The target was 4-diphosphocytidyl-2C-methyl-D-erythritol kinase from Spirochaetota.

Target sequence: MTRTRGTLANQSGNILEQTVKTVFLQKKFEILPYNHWEKHRMLFGTELLLTNAPYTTIYNHPGHTEFLVLSKNYNLETRIECKWQQSAGSVDEKLPYLYLNCIESMPENQIIIILDGDGFKKGSKIWLENAVKNNKYCFAHDKKKIIEVFSLSEFIVWANKILR

Starting minibinder sequence: QKDFRKLIKEARGKSSAEMLEMIQKYFEKNGLNFSEFLEAFAKNAKDGESSNELFIRVLEKFLKKQ

Backbone model:
């Protein structure tokens, strides 16, 4: 059972989101909103790209990421956050907040952050990459997470390797 | 067709997402199938290839088939 509403669903959202959806559609994933899947789980298979995936933030407020990947075939439970900034703006200021949510509040053990666009300050991207590499603010007995920071093209390469 | 070289020139040095957005606008303007291109782009990414290299390679191949 691999039929999806792929073409219409793929055309919604910004180009990062459209590209992620395209990658998973090519691998026969079903794409649907998390809330719809949660209410109707028996109607869907095991290979899912869920959109608007909820979590509770470090402020105990509702939050969401663009995607959550669920797969029995590939043994994946992977949260995906997309950050795109074409020109200078406020997204740089949100990267430390995103990192804290990744380590403290998102429940998944594998988290992918897709960063793309020319508008990010070099210091913000470097800070985030170093925070991930060095397990910043994590202690030895904390739950281990795999956090990856990818450009869009790096994400596509990763997905093509993992979803063979 | 003459806009193809202009598109490549303008896209040079941009991120993958920005190049794809430019291609989307070009395709919409010229009645080309962007969803089909995006599938080719996603399928053909190679390890060690820059965004510019991927963009140019896939775009040139796609447009030759017109």

All structures and effects on binding described here came from computation rather than measurement.

In the first round, the model suggested that A17M/E21R/A42F left affinity lower than in the starting design. In the binder's second helix, Met17 kept alanine's contacts with target Leu16, Trp84 and Asp116, while Arg21 still hydrogen-bonded to target Gln86 but no longer lay against Trp84. Phe42, in a binder loop, added packing against target Val23, Gln26 and Ile156. That extra hydrophobic contact apparently did not offset the other changes, though no single edit could be blamed. The starting design was kept.

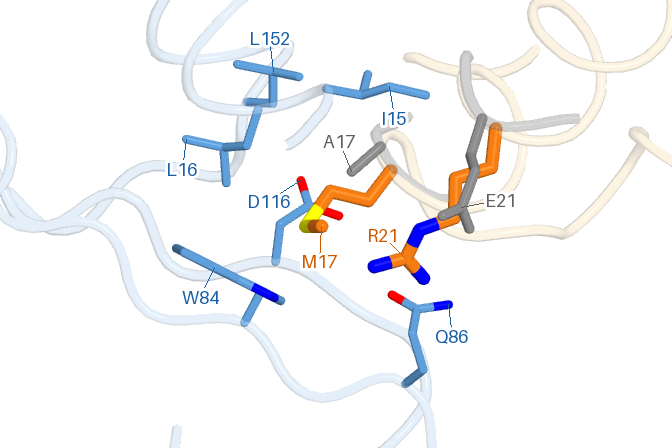
A17M and E21R near target Leu16, Trp84, Gln86 and Asp116, with old side chains in gray, new ones in orange and target residues in blue. Each close-up shows one of several predicted models, with close polar atoms joined by dashes; the text counts only contacts that most of the models share.

The next edit, Q24N, was predicted to be harmful for binding. Gln24, in the binder's second helix, had only grazed target Ile15 and Gln18. Asparagine carries the same amide on a side chain one carbon shorter, and it made no lasting contact. Binder Leu20 also came away from target Ile15, so the cost may have included a neighbor's packing.

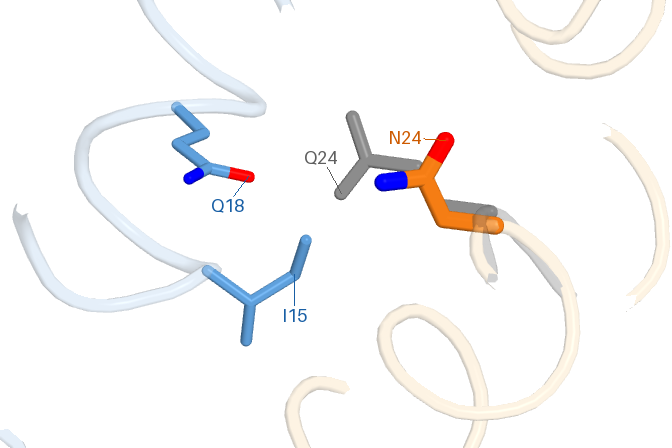
Q24N beside target Ile15 and Gln18, with the old binder superimposed on the new pose.

The D47Y variant lost predicted affinity. Asp47, in a binder loop, had rested against target Val157 and Lys161 and formed a salt bridge with the lysine. Tyrosine preserved the packing but, being neutral, could not preserve the charge pair. That was a plausible cause of the decline, although binder Glu39 also lost contact with target Thr22.

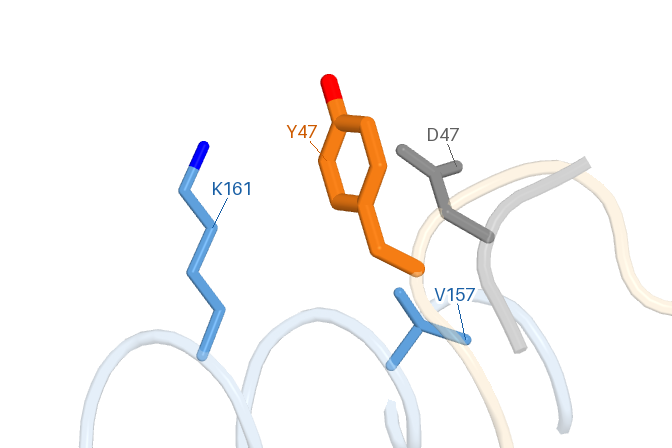
D47Y with target Val157 and Lys161.

According to the model, S16Y/F34S/K46I left affinity about where it was. The binder shifted on the target. In its second helix, Tyr16 traded serine's contact with target Leu152 for packing against Trp84 and a backbone hydrogen bond to Asp118. In its third helix, Ser34 touched target Leu8, whereas phenylalanine had touched Ile15. Loop position 46 remained at the fringe of target Val157. Gains and losses may have canceled, and the edits were not carried forward.

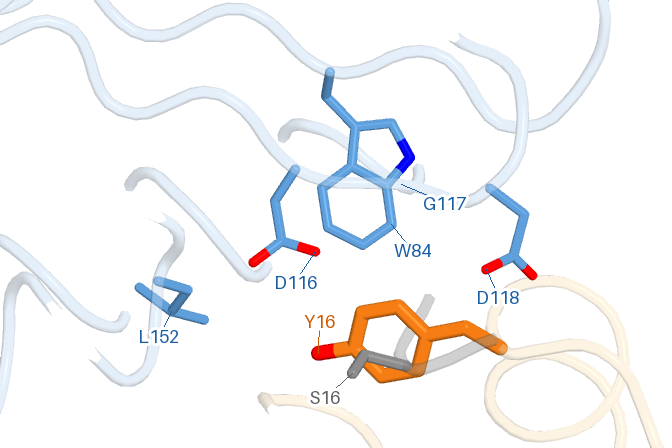
S16Y near target Trp84, Asp118 and Leu152, with the old binder overlaid on the new pose.

For modeled binding, K43N was detrimental. The binder's loop residue Lys43 had merely brushed target Gln26 and Asn160, and asparagine brushed only Gln26. The larger changes lay elsewhere: binder Asp47 lost its packing with target Val157 and its salt bridge to Lys161, and binder Glu39 left target Thr22. These indirect losses may have outweighed a new hydrogen bond from binder Ser51 to target Ser153.

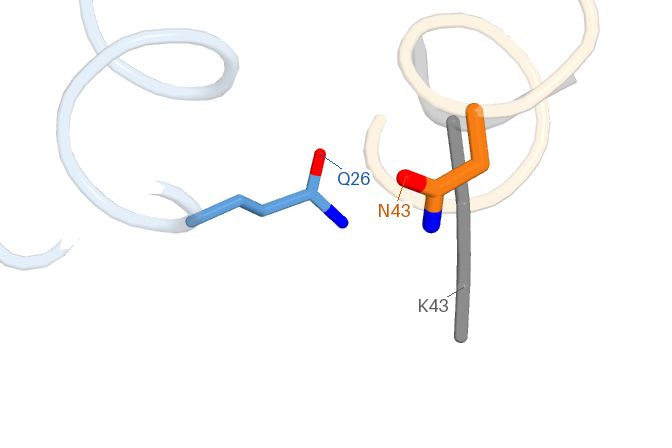
K43N next to target Gln26.

The L20H/E21G/S35N variant gave up affinity in the prediction. Binder His20 still met target Ile15, but offered that hydrocarbon side chain a polar ring in place of leucine. Gly21 had no side chain to maintain glutamate's contacts with target Trp84 and Gln86, and Asn35, in the third helix, lost serine's hydrogen bond to target Gln11. Hydrogen bonds from binder Ser15 and Ala17 to target Asp116 disappeared as well. Any of these changes could have contributed.

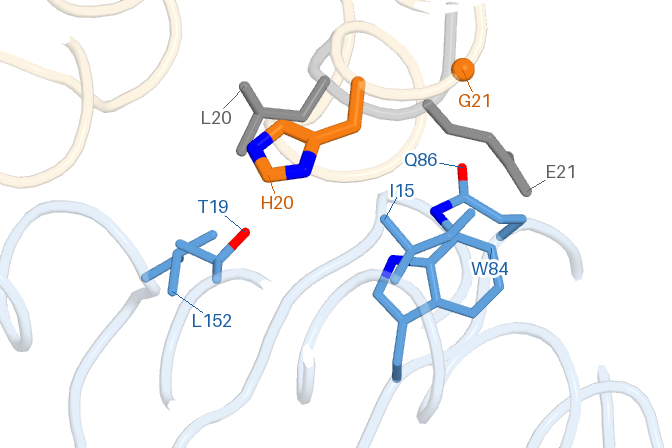
L20H and E21G with target Ile15, Trp84 and Gln86.

The calculation put affinity lower after S16A/E18K/F34Y. Glu18, in the binder's second helix, had sat close to the like charge of target Asp118, so a lysine might have seemed a natural fit. Yet the glutamate had also packed against target Gln86, Gly117 and Asp118 and hydrogen-bonded to the Asp118 backbone, whereas lysine hardly engaged that loop. Binder Ala16 kept target Leu152 and added a backbone hydrogen bond to Asp116, and binder Tyr34 stayed on target Ile15. Losing the glutamate's contacts was a reasonable explanation, though that edit was not tested alone.

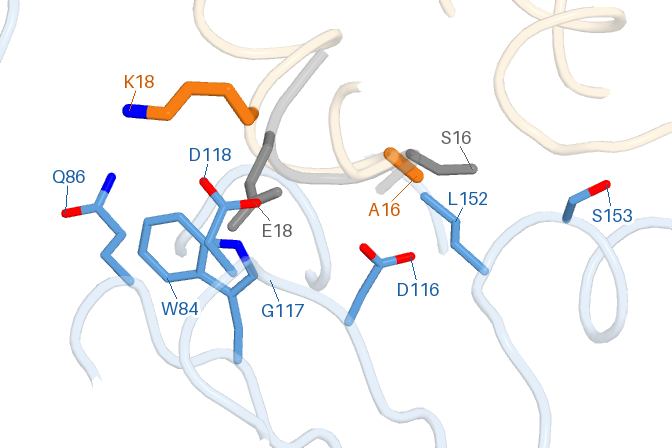
E18K and S16A near target Gln86, Asp116, Gly117, Asp118 and Leu152.

S51N was predicted to be of little consequence for binding. In the binder's fourth helix, the longer asparagine turned a faint contact with target Ser153 into a hydrogen bond. Polar groups give up bonds to water when they pair, which may explain why this brought no clear gain. The starting sequence remained the best design so far.

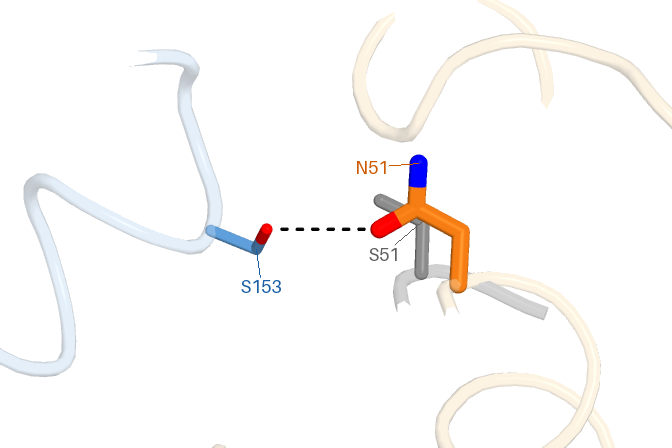
S51N beside target Ser153.

The G13T/K14Y/K46L variant lost computed affinity. Gly13, ending the binder's first helix, and Lys14, in the following loop, had both skimmed target Asp118, and their replacements found no stable partner. Leu46 stayed as marginal to target Val157 as lysine had been, and binder Ser16 gained a backbone hydrogen bond to target Asp116. These small contact changes did not explain the result.

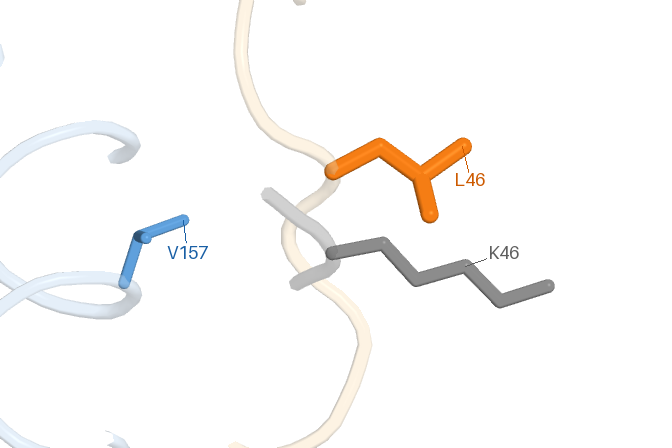
K46L and target Val157.

The model indicated that E39D left affinity lower than before. Glu39, in the binder's third helix, had packed against target Thr22 and made a backbone hydrogen bond to Gln26. Aspartate made only glancing contact with target Gln26 and Asn160. The whole binder moved, and its distant Ser15 and Glu18 lost hydrogen bonds to the target backbone at Gly117 and Asp118. Since the charge was unchanged, aspartate's shorter reach or weaker preference for helices was the likelier cause.

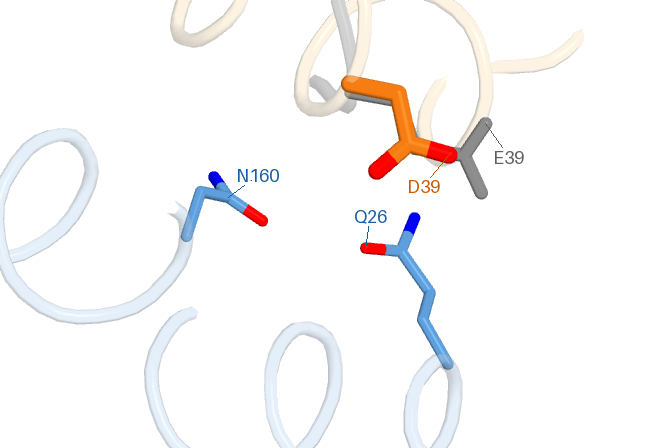
E39D with target Gln26 and Asn160, the old binder aligned to the new pose.

A17D was unfavorable for predicted binding. Binder Ala17 had nestled against target Leu16, Trp84 and Asp116. Aspartate left all of them for packing and a hydrogen bond with target Gln86, and the binder changed position. A site lined by hydrophobic side chains and an acid was probably a poor home for another negative charge.

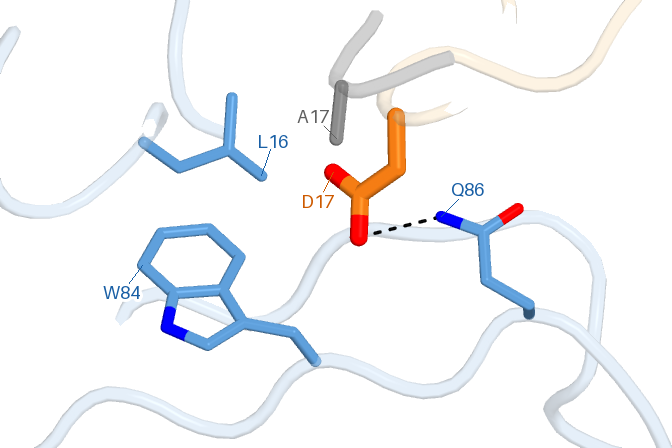
A17D near target Leu16, Trp84 and Gln86, with the old binder superimposed on the new pose.

The K46F variant shed affinity in the model. Like the lysine before it, phenylalanine in this binder loop scarcely reached target Val157, so its large ring gained no real packing. Binder Glu18 lost contact with target Gly117, but the contacts offered no clear explanation.

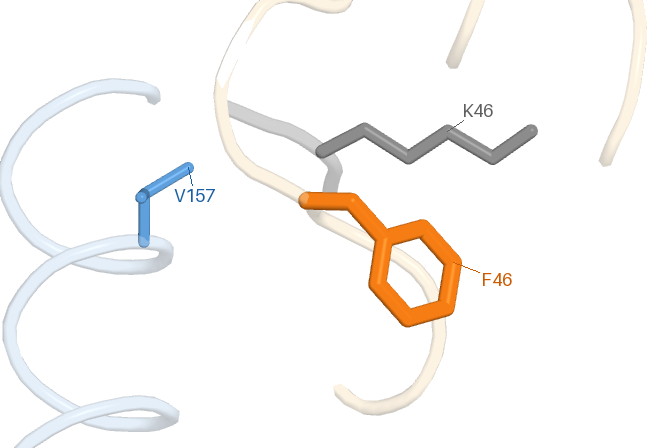
K46F beside target Val157.

In the next round, the model suggested that A17H/S35G/A42G left affinity far higher than before. Binder His17 packed against target Ile15, Trp84 and Asp116 and hydrogen-bonded to Trp84 and Asp116. Histidine combines a flat ring with nitrogens that can donate or accept hydrogen bonds, which plausibly suited this partly hydrophobic, partly polar site. Gly35 gave up serine's hydrogen bond to target Gln11 and lay loosely near Thr22 and Gln26, while Gly42 lost alanine's backbone hydrogen bond to target Asn160.

The binder also settled into a different pose, bringing its Glu21 and Gln24 onto target Ile15 and its Leu20 onto target Leu152, while its Ser15 released target Asp116 and Gly117. The glycines may have made room for that move, so the gain could not be assigned to histidine alone. All three edits were carried forward in the new best design so far.

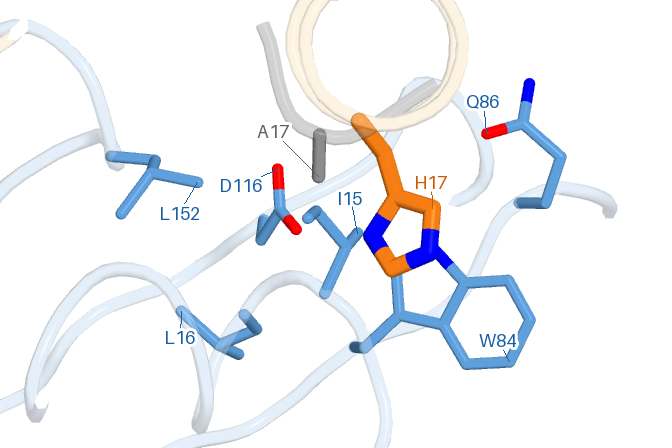
A17H among target Ile15, Leu16, Trp84 and Asp116.

Added to that design, E21V was beneficial for predicted binding. In the new pose, binder Glu21 had been leaning on target Ile15, whose side chain offers nothing to a carboxylate. Valine kept the contact and made it a hydrophobic pairing, probably a better match. Elsewhere, binder Gln24 gained a hydrogen bond to target Gln18, binder Phe41 a backbone hydrogen bond to target Asn160, and binder Asn44 packing with target Val157. E21V joined the best design so far.

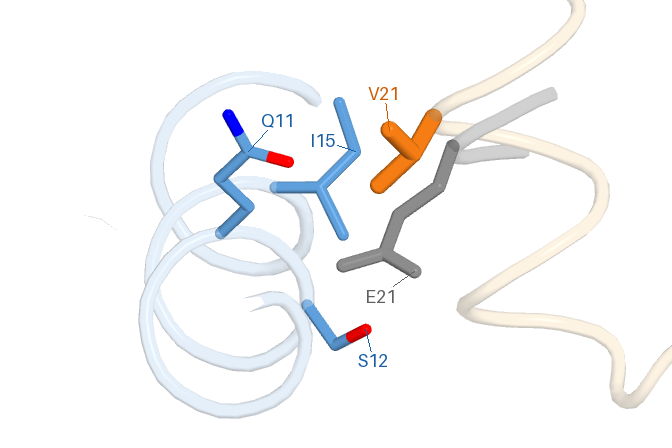
E21V with target Gln11, Ser12 and Ile15.

Against that design, the L20I/E36D/E39D variant lost a great deal of predicted affinity. Each edit was chemically conservative, but binder Ile20 touched target Leu152 instead of Ile15. Asp39 held on to target Gln26 while losing glutamate's salt bridge to Lys27 and backbone hydrogen bond to Asn160. Asp36, also in the third helix, stayed at the edge of target Gln26. The contacts that had arrived with E21V vanished too. E39D had already fared poorly alone, making it a suspect, although its share here was unknown.

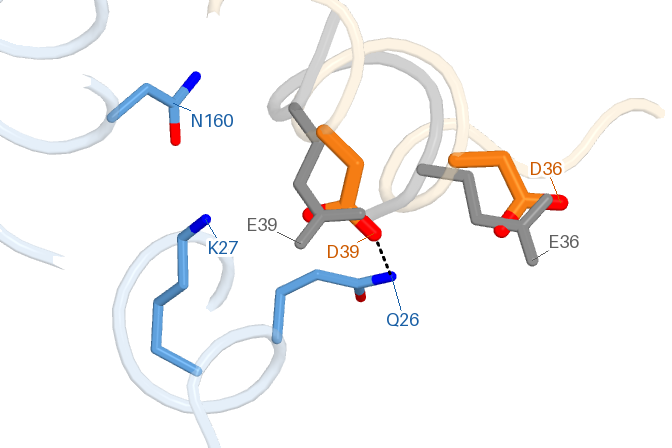
E39D and E36D near target Gln26, Lys27 and Asn160.

The model placed affinity far lower after K25L/N33S/E36F. Leu25, in the binder's second helix, just reached target Leu8 and Gln11. Loop residue Ser33 lost asparagine's faint contact with target Gln26, and binder Phe36 now packed against that glutamine. Farther away, binder Phe41 lost its hydrogen bond to target Asn160, and binder Asn44 and Phe55 left target Val157 and Ile156, respectively. Although binder Ala45 picked up Val157, a looser hold on this target helix may have driven the decline.

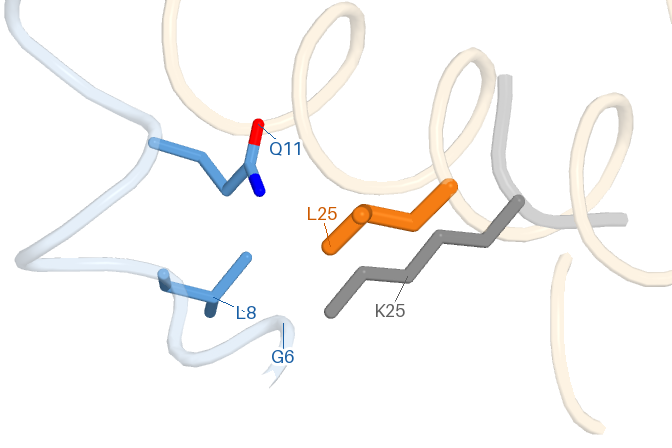
K25L beside target Gly6, Leu8 and Gln11.

H17R/F41M/N44V was computed to be harmful for binding. Binder Arg17 still packed against target Ile15 and Trp84 and formed a salt bridge with Asp116, but lacked histidine's hydrogen bond to Trp84. In the binder loop, Met41 touched target Ser153 and Ile156 without the backbone hydrogen bond to Asn160, and Val44 lost asparagine's contact with target Val157. Binder Phe55 again left target Ile156. The new salt bridge apparently did not make up for these losses, and the edits were dropped.

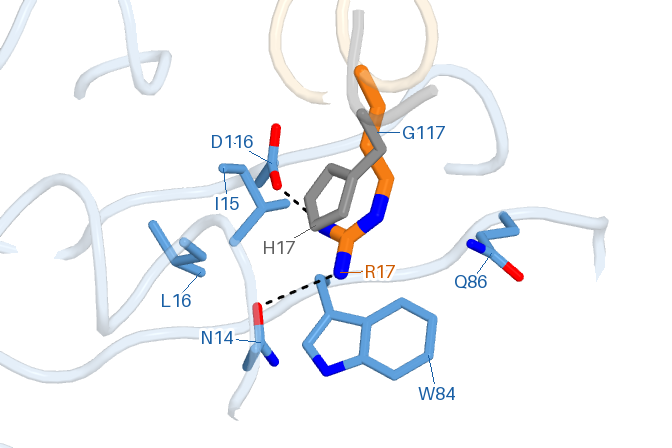
H17R with target Ile15, Trp84 and Asp116.

The best design overall carried A17H/E21V/S35G/A42G. It was predicted to bind far better than the starting design, and its interface was modeled with confidence.

Final sequence: QKDFRKLIKEARGKSSHEMLVMIQKYFEKNGLNFGEFLEAFGKNAKDGESSNELFIRVLEKFLKKQ

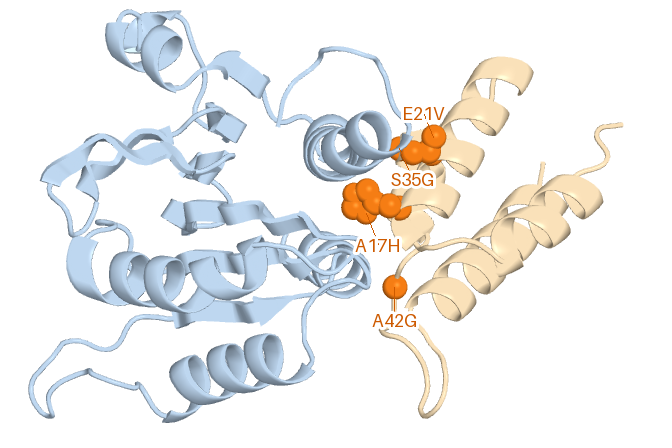
The final complex, with the target in pale blue, the binder in pale orange and side chains that differ from the start as orange spheres.

Taken together, the predictions favored a binder whose second helix covered target Ile15 with His17, Leu20, Val21 and Gln24. Binder position 17 did best with a ring that could both pack and hydrogen-bond at the site formed by target Trp84 and Asp116, in a design that also had glycines at 35 and 42. In that pose, position 21 preferred a small hydrophobic side chain to an acid, and the long amide of Gln24 reached target Gln18.

In the third helix, the favored design placed hydrophobic Phe34 on target Thr22 and Leu38 among target Thr19, Thr22, Val23 and Ile156, with a glutamate at 39 long enough to pair with target Lys27. The binder's aromatic Phe41 and Phe55 covered target Ile156, flanked by its small polar Asn44 and Ser51 at target Val157 and Ser153, while backbone hydrogen bonds engaged target Asn160.

The predictions argued against aspartate at binder position 17, shorter side chains at 24 and 39, and, in the starting pose, asparagine at 43 or aromatic rings at 46 and 47. They also tended to disfavor variants that gained a contact in one place while loosening the rest of the interface.